# Mutating a Minibinder Against a DUF4097 Domain-Containing Protein

Tyrosine was the signature residue of the binding site, recurring in loop after loop of the target, a DUF4097 domain-containing protein from Bacteroidota. A 65-residue minibinder laid two helices across these loops.

Target sequence: MKKLILVLGMIVAGVSFATAQEFKLAKTSGRLQIYLGKVVVEGTTGNEIIFTSTDHENEKDDRAKGLRAVNGMGLEDNTGLGVNVADKGNVVEVRQLKKMNSPEVKILVPKGVIVAYEHESQYGGEAKFKNLENEIEVSANYNSVELENVTGPMTVKSVYGHVEANFSNNVKGPISIVSVYGYVDVTLPLATKADIKMSTSYGEIYAATEFKIEHDKQEGNMERYDDRVSGKINGGGMKIDLNSNYGKIYLRKK

Starting binder sequence: ESEIESIKIMQRDMKASTSPEFRKRMLDIALEMMENLAASDDPELLGHPDYQEFEAFLQELRAQQ

All structures were computed rather than measured, as was each judgment that a mutation strengthened, weakened or maintained binding. Each candidate was made from, and compared with, the current lead, initially the starting binder.

1. Glu32→Asp shortened a residue on binder helix 2 that grazed the target's His162 and Tyr183. Predicted affinity was about level, and the mutation was not kept. Asp32 only brushed His162, suggesting that neither acid contributed much.

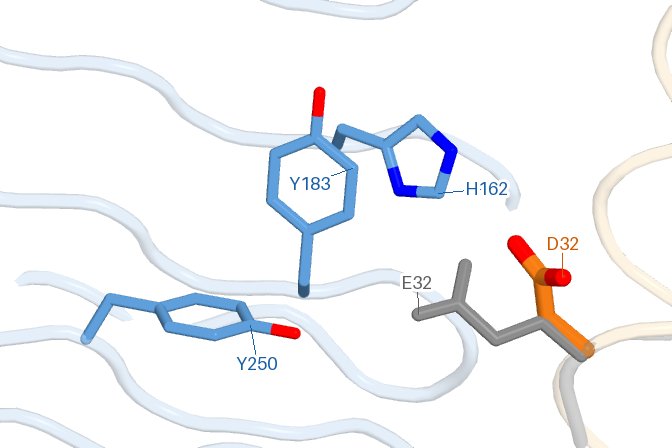
Glu32→Asp near target His162, Tyr183 and Tyr250, with the old side chain gray, the new one orange and target residues blue. In every panel, a dashed line is a polar contact in that particular model; a bond that most other predictions lack is treated as absent in the text.

2. Ser2→Met enlarged a binder loop residue at the fringe of target Tyr246. The affinity prediction showed no real departure from the current lead, which stood. Met2 remained just as peripheral, while binder Glu3 stopped packing against that ring.

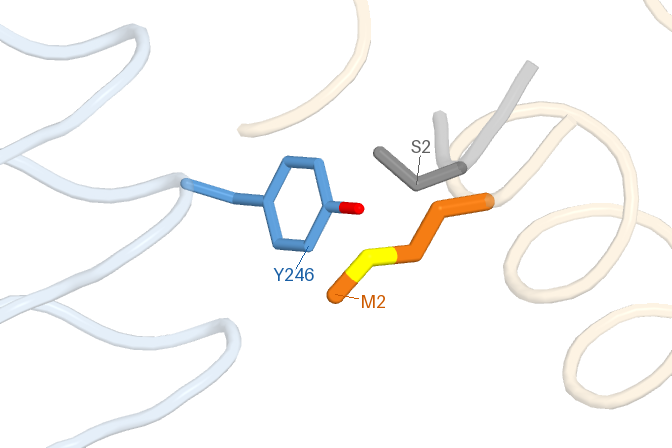
Ser2→Met beside target Tyr246.

3. Ser6→Ala altered a helix 1 residue that rested on target Tyr181 and hydrogen-bonded to Tyr246. Following this mutation, the target was expected to be bound about as well as before, and Ser6 stayed. Ala6 kept the packing without the hydrogen bond, which therefore seemed dispensable.

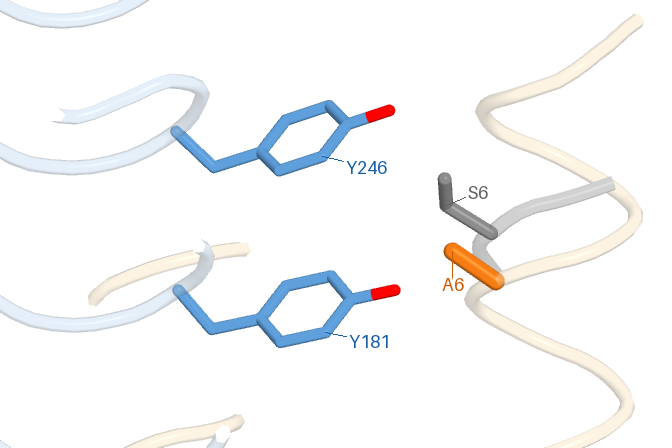
Ser6→Ala with target Tyr181 and Tyr246.

4. Ser40→Asn changed a helix 2 residue lying against target Tyr202. This candidate was modelled to bind much like the current lead and was set aside. Asn40 hydrogen-bonded to the Tyr202 backbone, but binder Asn36 lost its packing on that residue, perhaps an even exchange.

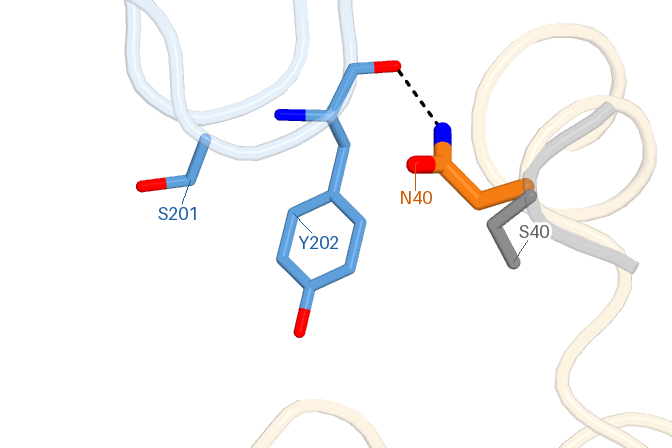
Ser40→Asn with target Ser201 and Tyr202.

5. Ser6→Ala was combined with Asn36→Asp. Ser6 contacted target Tyr181 and Tyr246, while Asn36, on helix 2, leaned on Tyr202 and hydrogen-bonded to the Tyr246 backbone. Introducing the pair was predicted to lower binding sharply, and it was rejected. The binder could not be placed reliably. Because Ala6 alone had been tolerated, suspicion fell on Asp36, whose carboxylate cannot donate a hydrogen bond as an amide does.

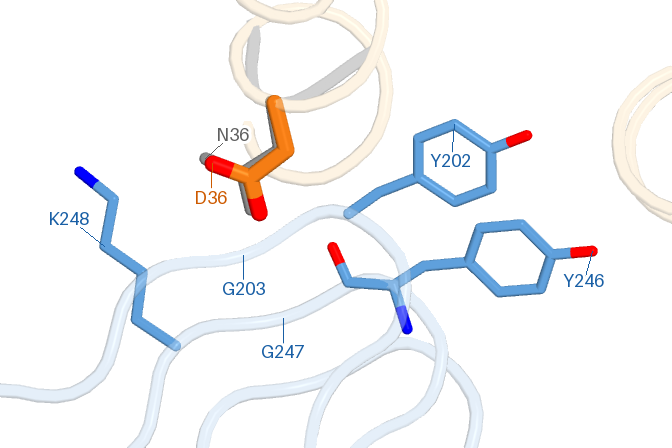
Asn36→Asp, overlaid on the earlier design's pose, among target Tyr202, Tyr246 and Lys248.

6. Asp13→Met and Arg25→Phe replaced two charged binder residues. Asp13 skimmed target Gln122, Tyr142 and Tyr160, and Arg25 hydrogen-bonded to the backbone of Gln122 and Gly124. In the prediction, the mutations rendered the binder far less potent at binding, and both were dropped. No trustworthy arrangement emerged. Phenylalanine could not have replaced the arginine's hydrogen bonds, a plausible cause, although neither mutation was tested alone.

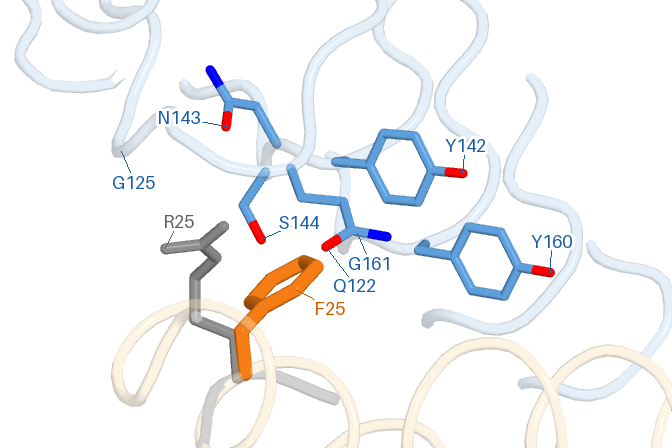
Arg25→Phe, overlaid on the earlier design's pose, near target Gln122, Tyr142 and Tyr160.

7. Phe22→His exchanged a helix 2 ring that lay against target Gln122 and Tyr142. The result was a loss of predicted affinity, so the current lead stood. The new contacts were too uncertain to explain it, though a polar imidazole may have suited these surroundings poorly.

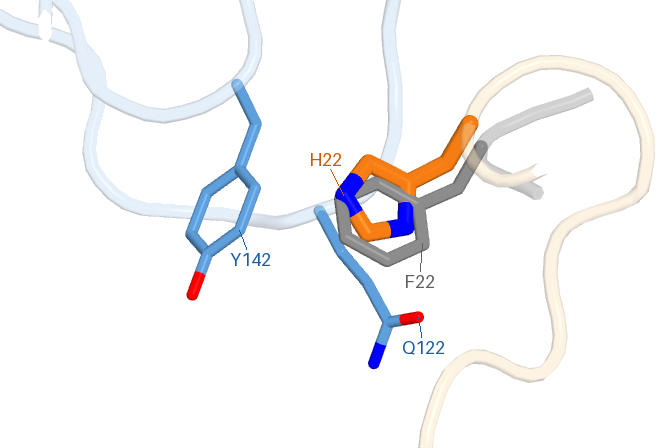
Phe22→His beside target Gln122 and Tyr142.

8. Glu3→Pro replaced a residue at the start of helix 1 that hydrogen-bonded to target Tyr202 and packed against it and Tyr246. The affinity prediction showed an improvement, and this candidate became the current lead. Pro3 touched both rings, and the backbone of binder Glu1 gained a hydrogen bond to Tyr246, although Asn36 lost its Tyr202 packing. Proline's compact, rigid ring may have steadied the helix end against the tyrosines.

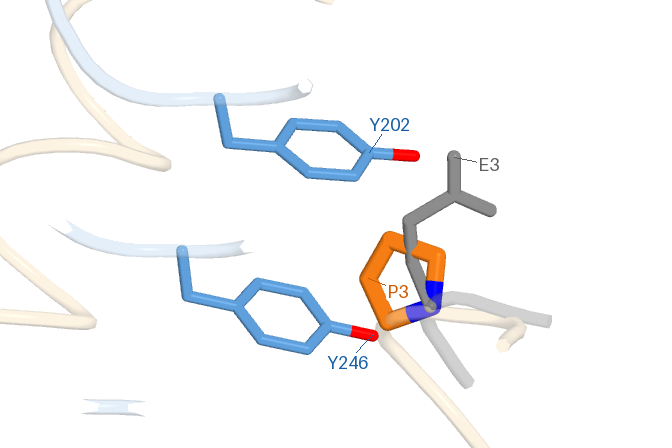
Glu3→Pro with target Tyr202 and Tyr246.

9. Ser40→Arg lengthened a binder residue that by now had no consistent target contact. Following the mutation, the target was expected to be bound better, and Arg40 was carried forward. It lay against target Tyr202, possibly benefiting from a cation–π attraction. Elsewhere, binder Asp13 switched its hydrogen bond from target Tyr142 to Tyr160, binder Thr18 gained one to Tyr123, and binder Ser6 lost one to Tyr181.

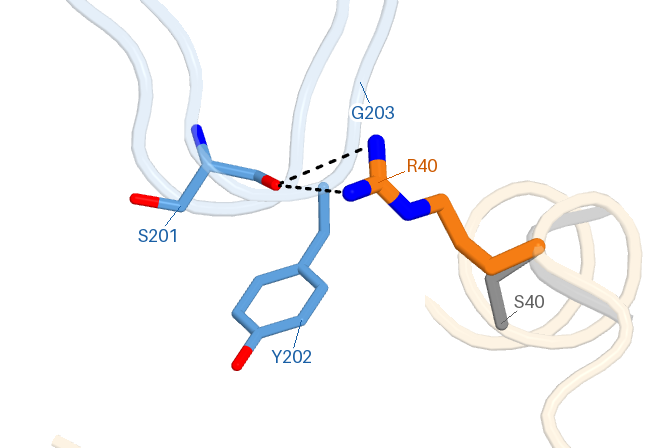
Ser40→Arg beside target Ser201, Tyr202 and Gly203.

10. Asn36→Met removed a binder amide that now touched target Gly203 and Lys248 and still hydrogen-bonded to the Tyr246 backbone. This candidate was modelled to bind far more loosely and was discarded. Met36 packed against target Tyr202, Gly203, Tyr246 and Gly247, but the hydrogen bond was gone, as was one between the binder's Ser2 backbone and Tyr246. Together with the Asp36 result, this suggested a need for a hydrogen-bond donor that packing could not meet.

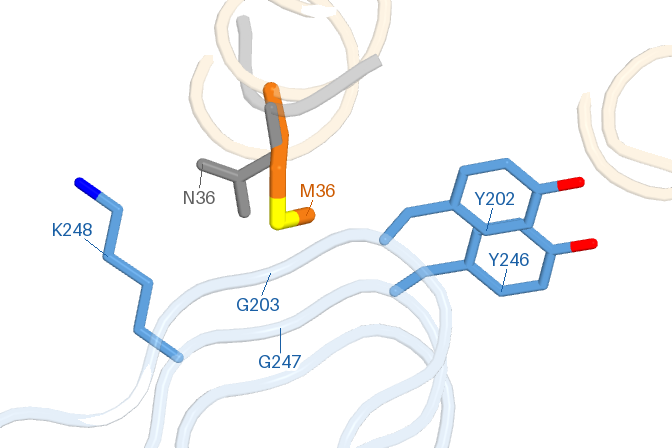
Asn36→Met among target Tyr202, Gly203, Tyr246, Gly247 and Lys248.

11. Glu32→Tyr changed the binder acid that lightly touched target His162 and Tyr183. Introducing it was predicted to raise binding, and it joined the current lead. Tyr32 spread over target His162, Gly182, Tyr183 and Gly247 and hydrogen-bonded to the Lys248 backbone. Binder Met26 and Ile29 gained packing, while hydrogen bonds elsewhere shifted. The ring probably filled space beside the glycines that neither acid could cover.

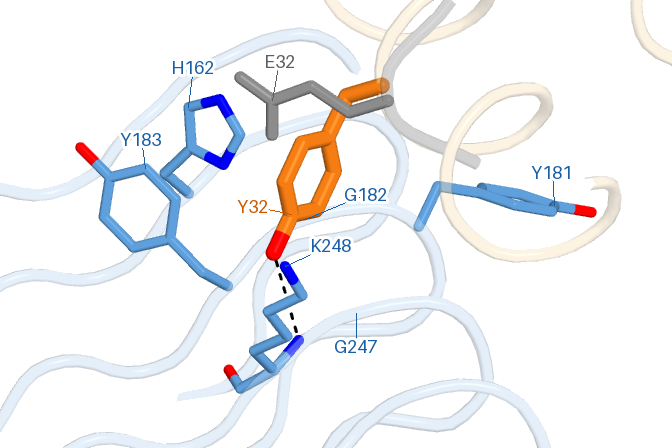
Glu32→Tyr among target His162, Gly182, Tyr183, Gly247 and Lys248.

12. Ser17→Val and Phe22→Ala both bordered target Gln122. Ser17 hydrogen-bonded to it from the binder's loop, and Phe22 packed against it and Tyr142. Together they rendered the binder more potent in predicted binding, and both were kept. Val17 and Ala22 each touched Gln122, which gained a hydrogen bond to the binder's Ala16 backbone. Binder Asp13 engaged target Tyr160, while some N-terminal contacts lapsed. Less bulk may have let the loop settle around Gln122, but neither mutation could be credited separately.

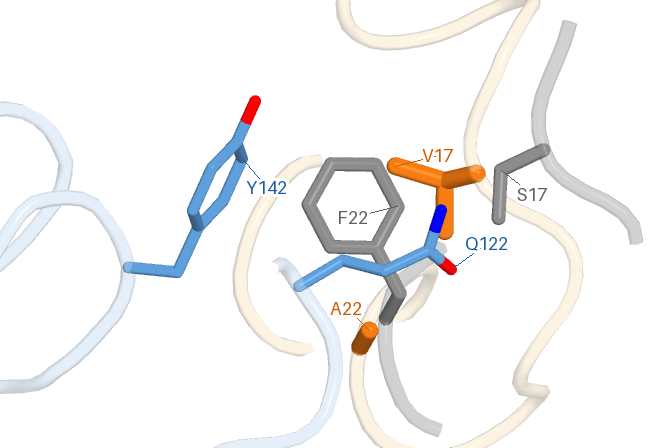
Ser17→Val and Phe22→Ala with target Gln122 and Tyr142.

13. Ile29→Ser shrank a helix 2 residue that covered target Tyr160, Gly161, His162 and Tyr181. Predicted affinity fell, and Ile29 was retained. Ser29 reached only Tyr160, and binder Ser6, Asp13 and Ala16 lost contacts, although Pro3 and Ser19 gained some. The small polar side chain probably left this central aromatic patch underfilled.

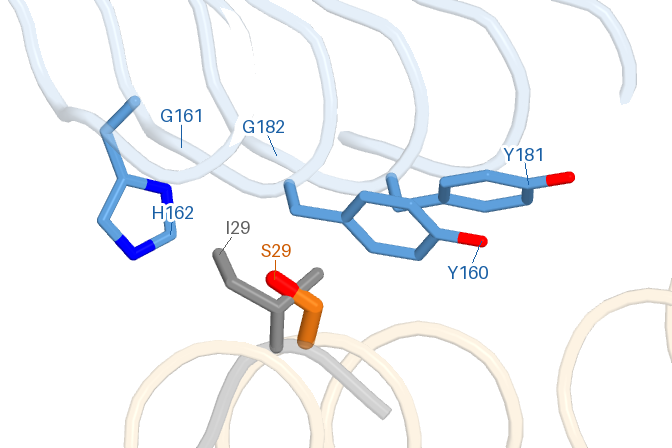
Ile29→Ser with target Tyr160, Gly161, His162 and Tyr181.

14. Glu1→Asp shortened the binder's first residue, which scarcely reached target Tyr246. The affinity prediction was essentially unchanged, and Glu1 stayed. Asp1 made the same glancing contact, as might be expected at a loose chain end.

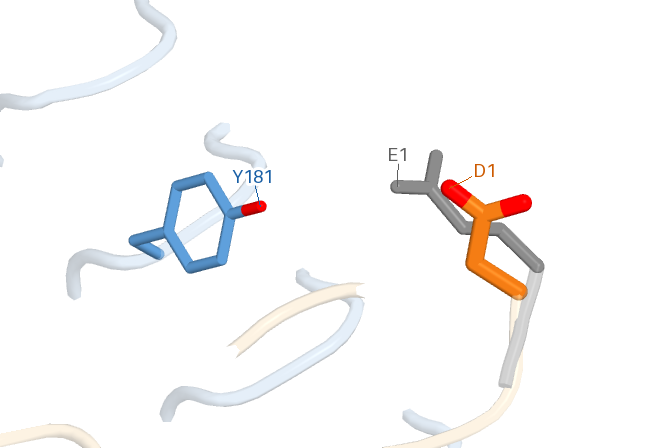
Glu1→Asp with target Tyr181.

15. Glu1→Leu and Pro3→Ile altered the binder's N-terminus, where Glu1 brushed target Tyr246 and Pro3 rested on Tyr202. Following these mutations, the target was expected to be bound less well, and neither was adopted. Leu1 stayed marginal and Ile3 packed against both tyrosines, so the contacts did not explain the decline. Losing proline's rigidity was one possibility, but Ile3 was not tested alone.

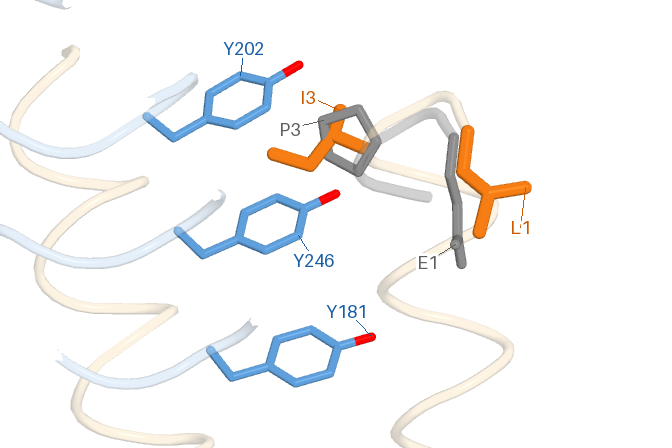
Glu1→Leu and Pro3→Ile near target Tyr181, Tyr202 and Tyr246.

The best design was candidate 12, carrying Glu3→Pro, Ser17→Val, Phe22→Ala, Glu32→Tyr and Ser40→Arg. Its predicted binding was far better than that of the starting binder, and its interface was modelled with confidence.

Final binder sequence: ESPIESIKIMQRDMKAVTSPEARKRMLDIALYMMENLAARDDPELLGHPDYQEFEAFLQELRAQQ

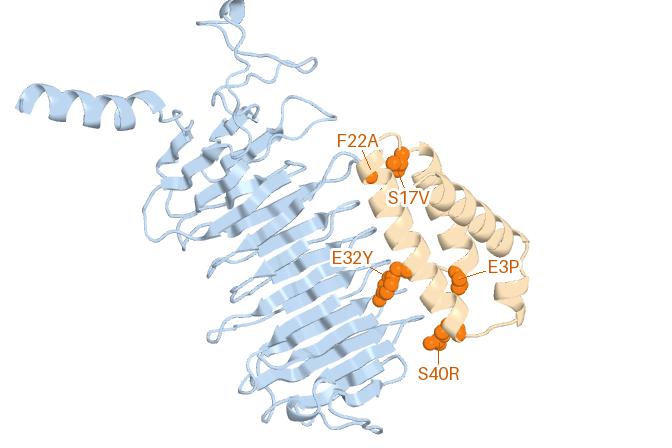
The whole final complex, with the target pale blue, the binder pale orange and side chains that differ from the start as orange spheres.

Overall, the predictions favored a binder that covered the target's tyrosines and hydrogen-bonded to its loop backbones. At the center, they preferred a substantial nonpolar side chain at binder position 29, alongside Met10, Met26, Met33 and Leu37, which packed on tyrosines but were never varied. Around this core they favored proline at binder position 3, tyrosine at 32, arginine at 40, and valine at 17 paired with alanine at 22. Binder Asn36 and, less certainly, Arg25 appeared to be needed as donors to the target backbone, whereas positions 1, 2 and 6 tolerated the single mutations tried. The predictions argued against losing those donors, placing histidine at 22 or serine at 29, and pairing leucine at 1 with isoleucine at 3.